Scientist: The target is a STAS domain-containing protein from Desulfobacterales: MNIREIDSGLILTLPPECTIAKAEADTDRIRAMISGDIKQIELRTEAVKEMDTAYLQMLLSLKTTAERKGIPFPVSGVSAEIKRVCELYGVEIQCKEMNNVKNNHDR

The starting design is an 83-residue minibinder: MDKYKRNALKVAYLVVKNPGKPPEEVAEKAEKEARKSYLKNGLSKEKTDILVNFIKEGVEFLKKNPPETEEEKLYYYQLYQID

This is the structural model for those sequences.
């Protein structure tokens, strides 16, 4: 996982392989960065070719953390592999705030 | 080994939590995926079989004993807790 800090936000760019082999290490890296005053967490997922349940669990925990802190959690580039794993468990990695009801329903 | 056991418990929780599909169907796919992931991560076939069986047992337990409070549900999310 690549982590960039831009002003008051984090940009998380997921690697092609998002598996149990990386989930704990990537959690530790996010934990270290989130201890600051972060006002947004952007997740970029377009490069993801493989995701397992362990990595999905990490992303769900990140989503829950962002929701508890009341900070935006925009997700971009959701790949077919991420959709597959999310559909298997009936879950979503995007936050369901007011903006998703008004803008995403245009499609 | 503790991370794999914790992972297996959370897999079982996600299987049972799925609102749109029967637990048996979800479990079969989740167990198959977990097996591939554990073997790819270098676990032996024997250890992988134990963990997949732990998923099966967890699914059966949670079908009979679904978590009800937010505290109980949070227990299954704590692997990879960010803060």

How does it sit?

Colleague: Its first two helices lie against the target's Ile20, Thr53, Gln57, Leu88 and Tyr89. In its tail, Tyr80 nestles by the target's Ala23, Ala54 and Met58, and Ile82 by Ile30 and Leu62. Every structure and outcome here is computed, with a prediction rather than an assay deciding each verdict.

Scientist: Does V11R, in helix 1, tighten or loosen the modelled complex?

Colleague: It loosens it greatly, and no reliable pose emerges. The binder's Val11 rests against the target's Thr53, probably in too snug a space for a long, charged arginine.

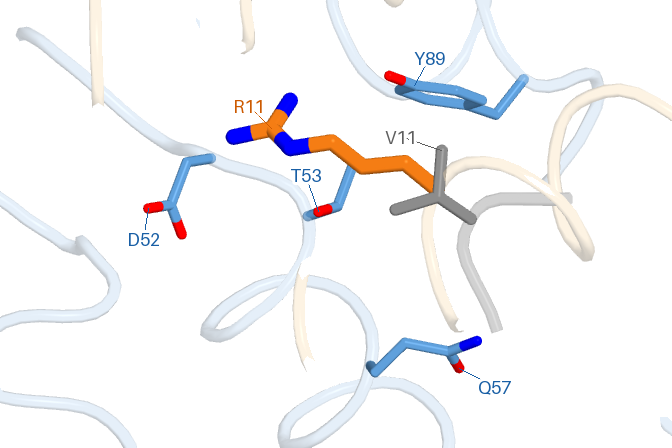
V11R near the target's Asp52, Thr53, Gln57 and Tyr89, with the old side chain gray, the new one orange and target residues blue. In every panel, a dashed line is a polar contact in that particular model; only those that persist from model to model count as bonds in the text.

Scientist: Should K40R, in helix 2, be considered a gain-of-binding variant?

Colleague: No, predicted binding is neutral. Lysine forms salt bridges with the target's Glu17 and Glu50, while arginine keeps only Glu50. Either positive side chain seems to suit this acidic patch.

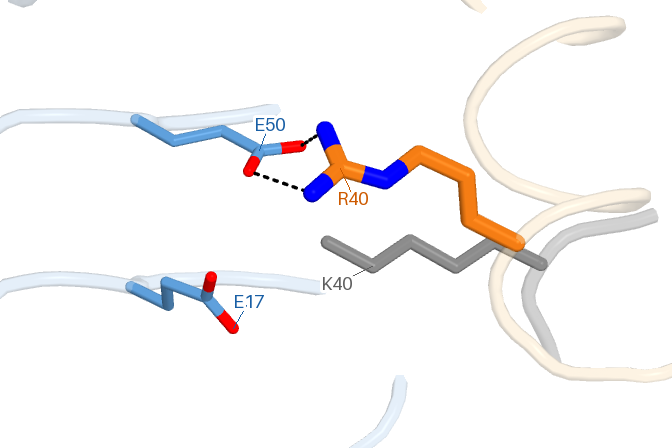
K40R with the target's Glu17 and Glu50.

Scientist: With K10A, in helix 1, is binding tightened or loosened?

Colleague: Tightened, by the look of the prediction, so this becomes the working design. Alanine still touches the target's Gln57, and the backbone of the binder's Tyr80 and Ile82 gains hydrogen bonds to the target's Ser61. Removing a long side chain may let the tail settle.

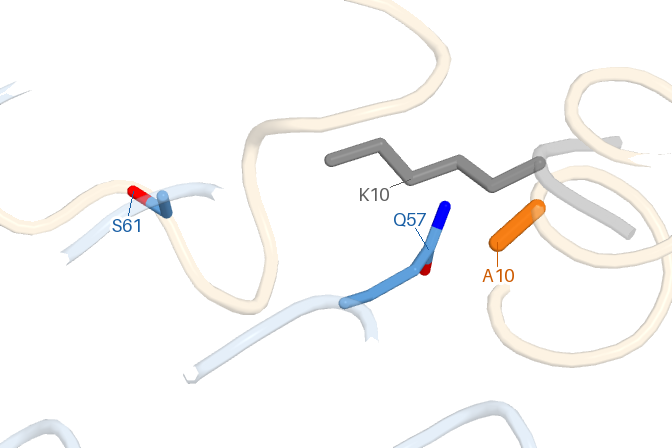
K10A with the target's Gln57 and Ser61.

Scientist: What would you expect L14A, P19R and Y80L together to do to binding?

Colleague: Probably weaken it greatly; the model finds no convincing placement. Beforehand, the binder's Leu14 meets the target's Tyr89, Pro19 meets Gly90, and Tyr80 occupies the pocket by Ala54 and Met58. Lost hydrophobic packing could be responsible, but no single edit can be blamed.

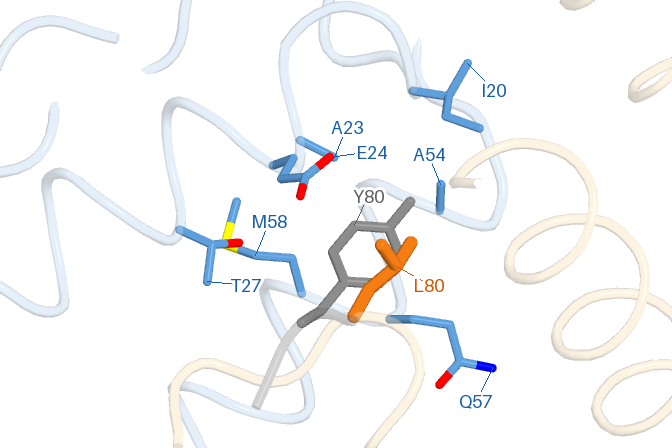
Y80L among the target's Ala23, Glu24, Ala54, Gln57 and Met58.

Scientist: Good or bad for binding: Q81R, in the tail?

Colleague: Neither, in the prediction. Both residues hydrogen-bond to the target's Arg31 through their backbone, which needs no particular side chain. Arginine also brings positive charge near the target's Arg68, at no evident net cost.

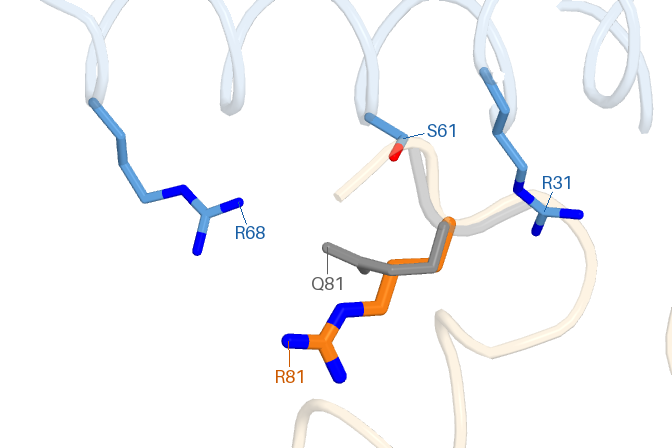
Q81R with the target's Arg31, Ser61 and Arg68.

Scientist: Would you expect P19V, Y77A and D83E to loosen the binder's hold?

Colleague: Yes, the predicted hold loosens. The binder's loop residue 19 loses the target's Gly90, while Glu83 stays on Thr65 and adds a salt bridge to Lys69. Position 77, in helix 4, has no steady contact either way, though losing its ring might affect the binder's own packing.

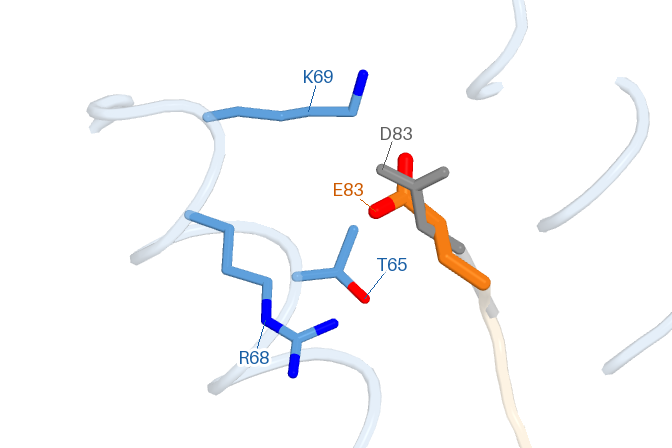
D83E with the target's Thr65, Arg68 and Lys69.

Scientist: Does N7E, in helix 1, tighten or loosen the complex?

Colleague: Neither; the modelled complex holds about as well. Asparagine lies against the target's Ile20, whereas glutamate touches Ala54 and hydrogen-bonds to its backbone. It looks like an even trade.

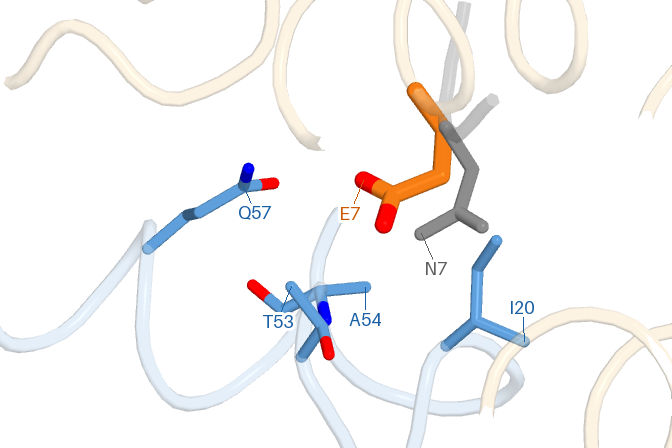
N7E with the target's Ile20, Thr53, Ala54 and Gln57.

Scientist: Does Y80F, in the tail, count as a gain in binding?

Colleague: No, computed binding is about the same. Phenylalanine keeps the target's Ala23, Glu24, Ala54 and Met58, while losing Gln57 and the backbone bond to Ser61. The tyrosine hydroxyl appears dispensable.

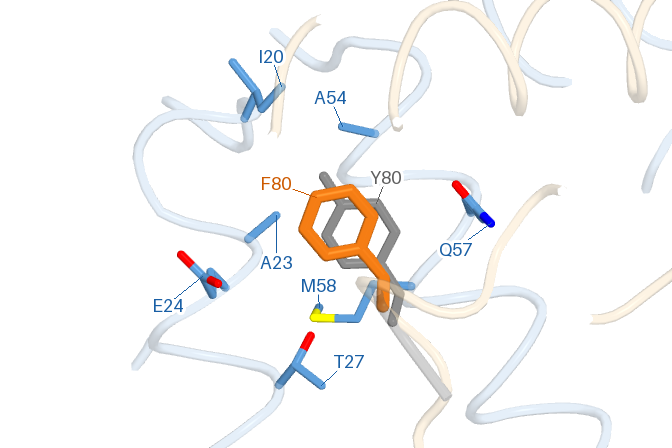
Y80F with the target's Ala23, Glu24, Ala54 and Met58.

Scientist: With K3Y, A30R and E70D, is binding tightened or loosened?

Colleague: Loosened, by the look of the model. Tyr3, in helix 1, gains a hydrogen bond to the target's Glu24, and position 70 stays off the interface. Arg30, in helix 2, bonds to the target's Leu88 and Tyr89, but the binder's Asn18 and Lys29 lose their contacts there. The arginine may be crowding them out.

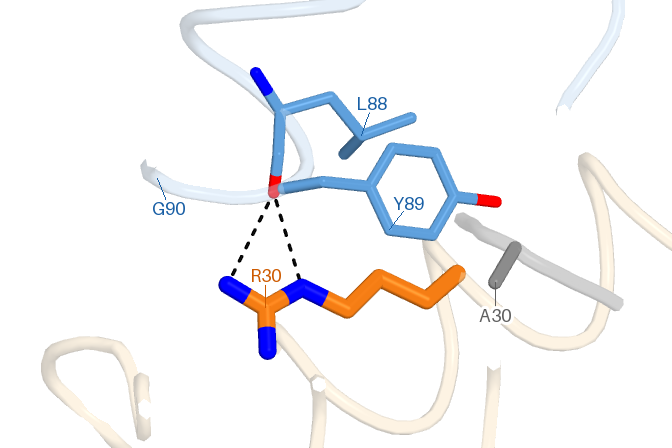
A30R with the target's Leu88, Tyr89 and Gly90.

Scientist: What would you expect Q81K to do to the strength of binding?

Colleague: Probably strengthen it, and it joins K10A in the working design. The backbone bond to the target's Arg31 is unchanged, so the contacts don't explain why lysine helps where arginine doesn't.

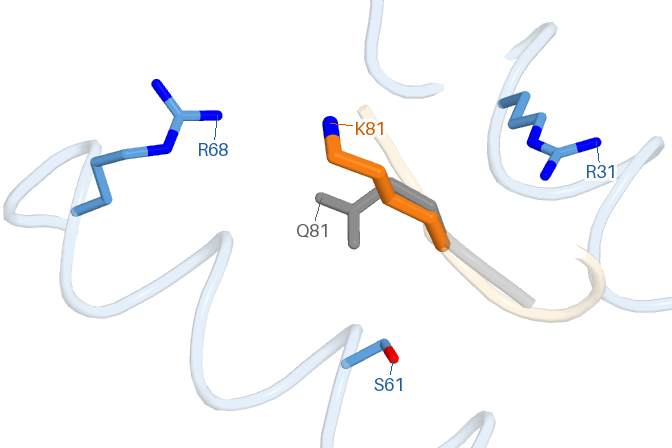
Q81K with the target's Arg31, Ser61 and Arg68.

Scientist: Good or bad for binding: Q78W, L79W and I82N, in and just before the tail?

Colleague: Bad, as predicted binding goes. Trp78 loses the backbone bond to the target's Arg31, and Trp79 moves from Glu24 to Ala23, Ala54 and Gln57, taking over some partners of the binder's Tyr80. Asn82 abandons the target's patch around Ile30, Ile34 and Leu62. A polar side chain plausibly suits that greasy surface poorly, though the tryptophans may share the blame.

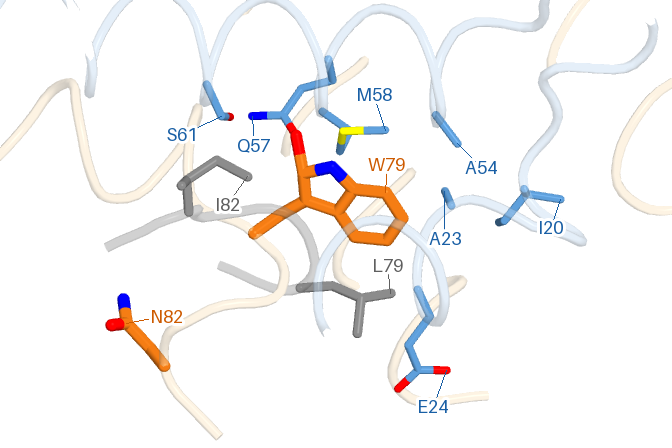
L79W and I82N with the target's Ala23, Ala54, Gln57 and Ser61.

Scientist: Would you expect K3Y, Y4A and E33R to loosen the hold?

Colleague: Yes, the modelled hold loosens sharply. Tyr3 again bonds to the target's Glu24, but Ala4 cannot replace tyrosine's packing on Ile20. In helix 2, Glu33 has been pairing with the target's Arg84; arginine turns instead to the target's Glu81 and Met51 backbone. The new polar contacts apparently fail to cover the losses.

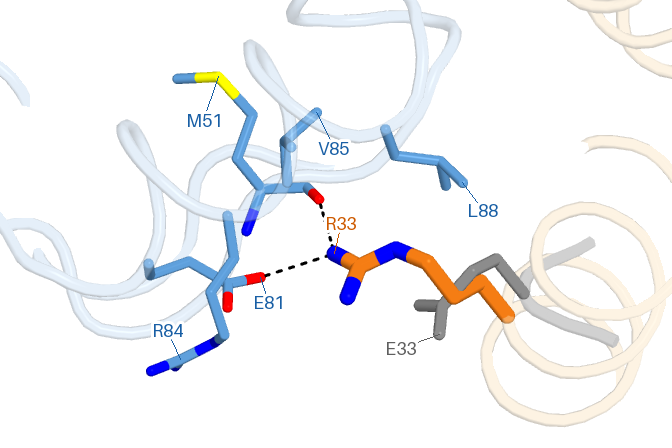
E33R with the target's Met51, Glu81 and Arg84.

Scientist: Do Y4V, V26I and K81R tighten or loosen the complex?

Colleague: They loosen it greatly in the model. Val4 only grazes the target's Ile20, Ile26 in helix 2 keeps Tyr89, and Arg81 keeps Arg31 while sitting near Arg68. The binder's Asn18 also loses its bond to the target's Leu88. Both candidates that shrink Tyr4 fare badly, suggesting its bulk matters, but neither isolates it.

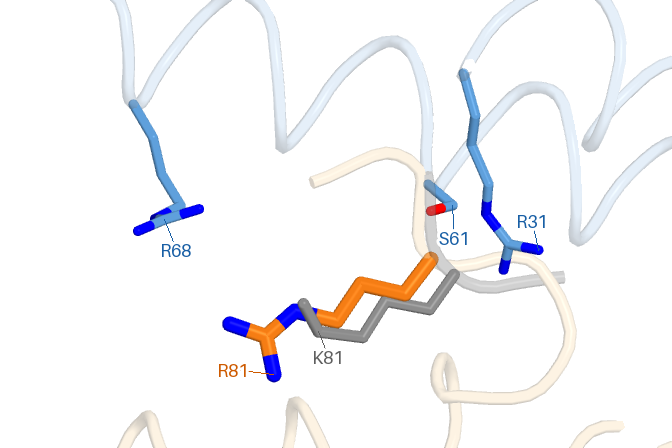
K81R with the target's Arg31, Ser61 and Arg68.

Scientist: Should A10I, L14F and A30V be considered a gain-of-binding combination?

Colleague: No, it loses a great deal of predicted binding. Ile10 presses on the target's Gln57, Phe14 reaches Leu60 and Val91, and Val30 adds Leu88. Yet the binder's Asn18 and Val26 come off the target's Tyr89. The combined bulk may wedge the surfaces apart.

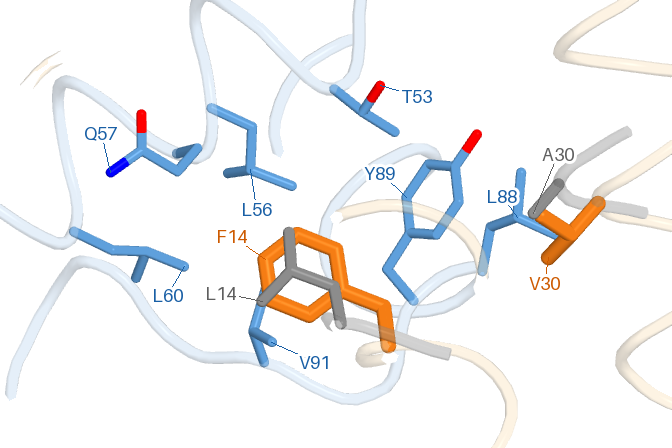
L14F and A30V with the target's Leu60, Leu88, Tyr89 and Val91.

Scientist: With V11I, L79Y and Y80L, is binding tightened or loosened?

Colleague: Greatly tightened, by the look of the prediction, and all three enter the working design. Ile11 stays on the target's Thr53. Tyr79 lies against Glu24 as leucine did, but adds a hydrogen bond to it and a backbone bond to Gln57. Leu80 occupies the pocket of Ala23, Ala54 and Met58, which evidently needs no aromatic ring. This candidate alone can't divide the credit.

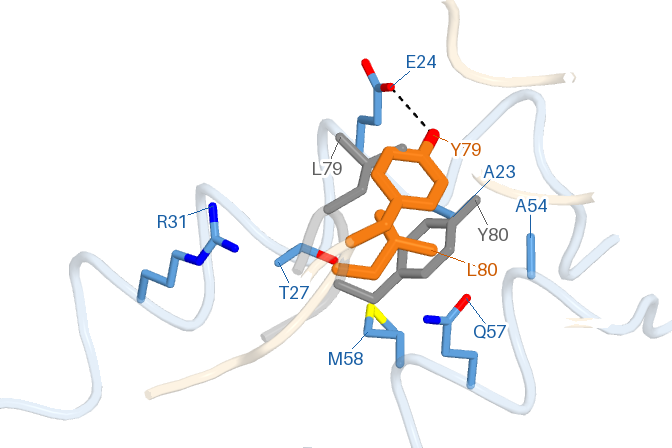
Y80L and L79Y with the target's Ala23, Glu24, Ala54, Gln57 and Met58.

Scientist: What would you expect Y79S to do to binding?

Colleague: Probably weaken it. Serine loses tyrosine's contacts with the target's Glu24 and Gln57, making a backbone bond to Arg31 instead. It has a hydroxyl, but presumably lacks the reach and packing surface.

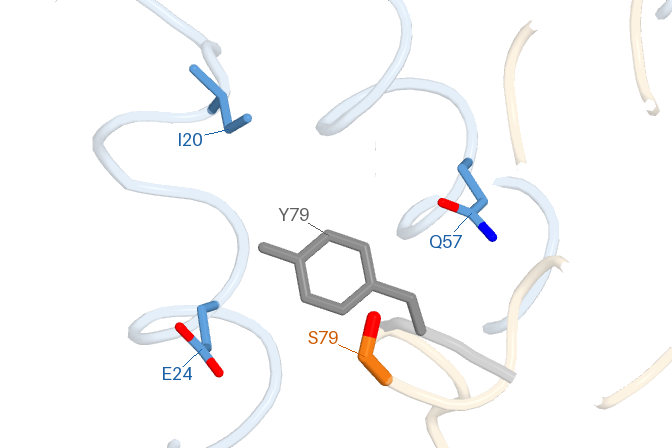
Y79S with the target's Ile20, Glu24 and Gln57.

Scientist: Good or bad for binding: N18I, in the loop after helix 1?

Colleague: Very bad, according to the prediction. Isoleucine still touches the target's Tyr89, but its side chain cannot make asparagine's hydrogen bond to the Leu88 backbone. Farther away, the binder's Tyr79 loses its bond to the target's Glu24, so Asn18 may help position the whole binder.

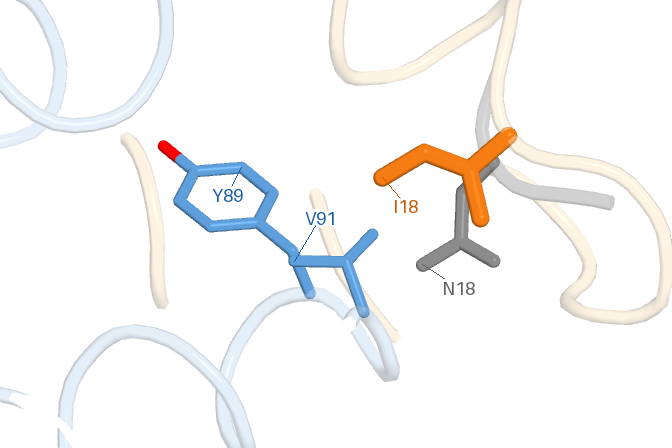
N18I with the target's Tyr89 and Val91, the old binder laid onto the new pose.

Scientist: Would you expect Y79L to loosen the hold?

Colleague: Yes, the computed hold loosens greatly. Leucine merely brushes the target's Arg31, giving up Glu24 and Gln57. This restores the original residue while keeping Ile11 and Leu80, so their candidate's gain appears to depend on Tyr79.

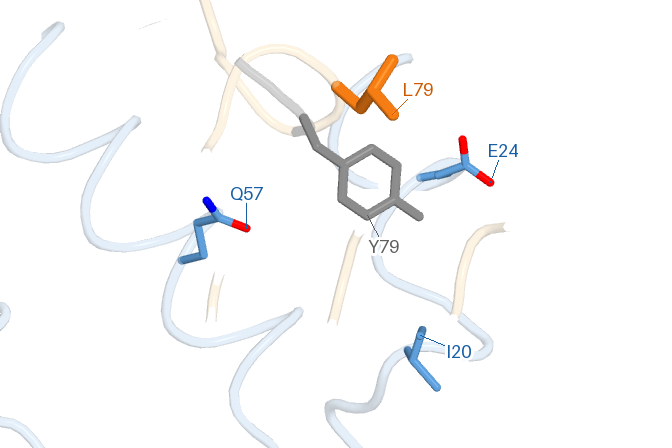
Y79L with the target's Ile20, Glu24 and Gln57.

Scientist: Which design comes out best overall?

Colleague: The one carrying K10A, V11I, L79Y, Y80L and Q81K, with a confidently modelled interface and far better predicted binding than the start: MDKYKRNALAIAYLVVKNPGKPPEEVAEKAEKEARKSYLKNGLSKEKTDILVNFIKEGVEFLKKNPPETEEEKLYYYQYLKID

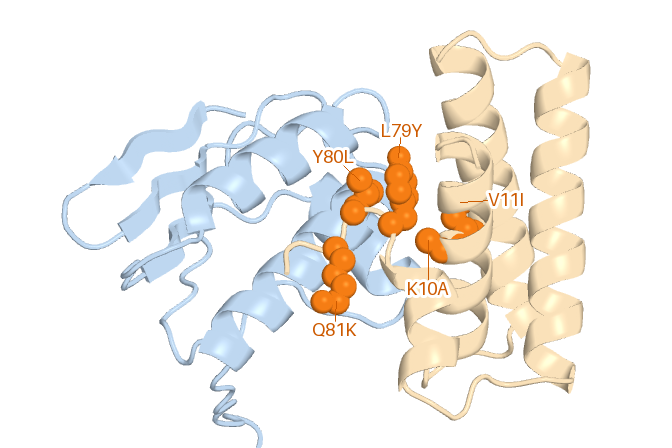
The final complex, with the target pale blue, the binder pale orange and side chains that differ from the start as orange spheres.

Scientist: So what does this target want from a binder?

Colleague: In the tail, the predictions favor tyrosine at 79, packing against and hydrogen-bonding to the target's Glu24, and a hydrophobic residue at 80 for the pocket by Ala54 and Met58. They prefer lysine at 81, for unclear reasons, and probably isoleucine at 82 for the target's Ile30 and Leu62.

Along the helices, they favor a small alanine at 10, valine or isoleucine at 11 against the target's Thr53, and asparagine at 18 to bond with the Leu88 backbone. Lysine or arginine at 40 serves the acidic patch at Glu50. Evidence from combined edits also supports keeping the binder's Tyr4 on the target's Ile20, Leu14 and Ala30 on Tyr89, and Glu33 opposite Arg84.

The predictions argue against arginine at 11, isoleucine at 18, serine or leucine at 79 and, less certainly, extra bulk around the target's Tyr89. A new contact seems a poor bargain when it displaces those already holding the binder in place.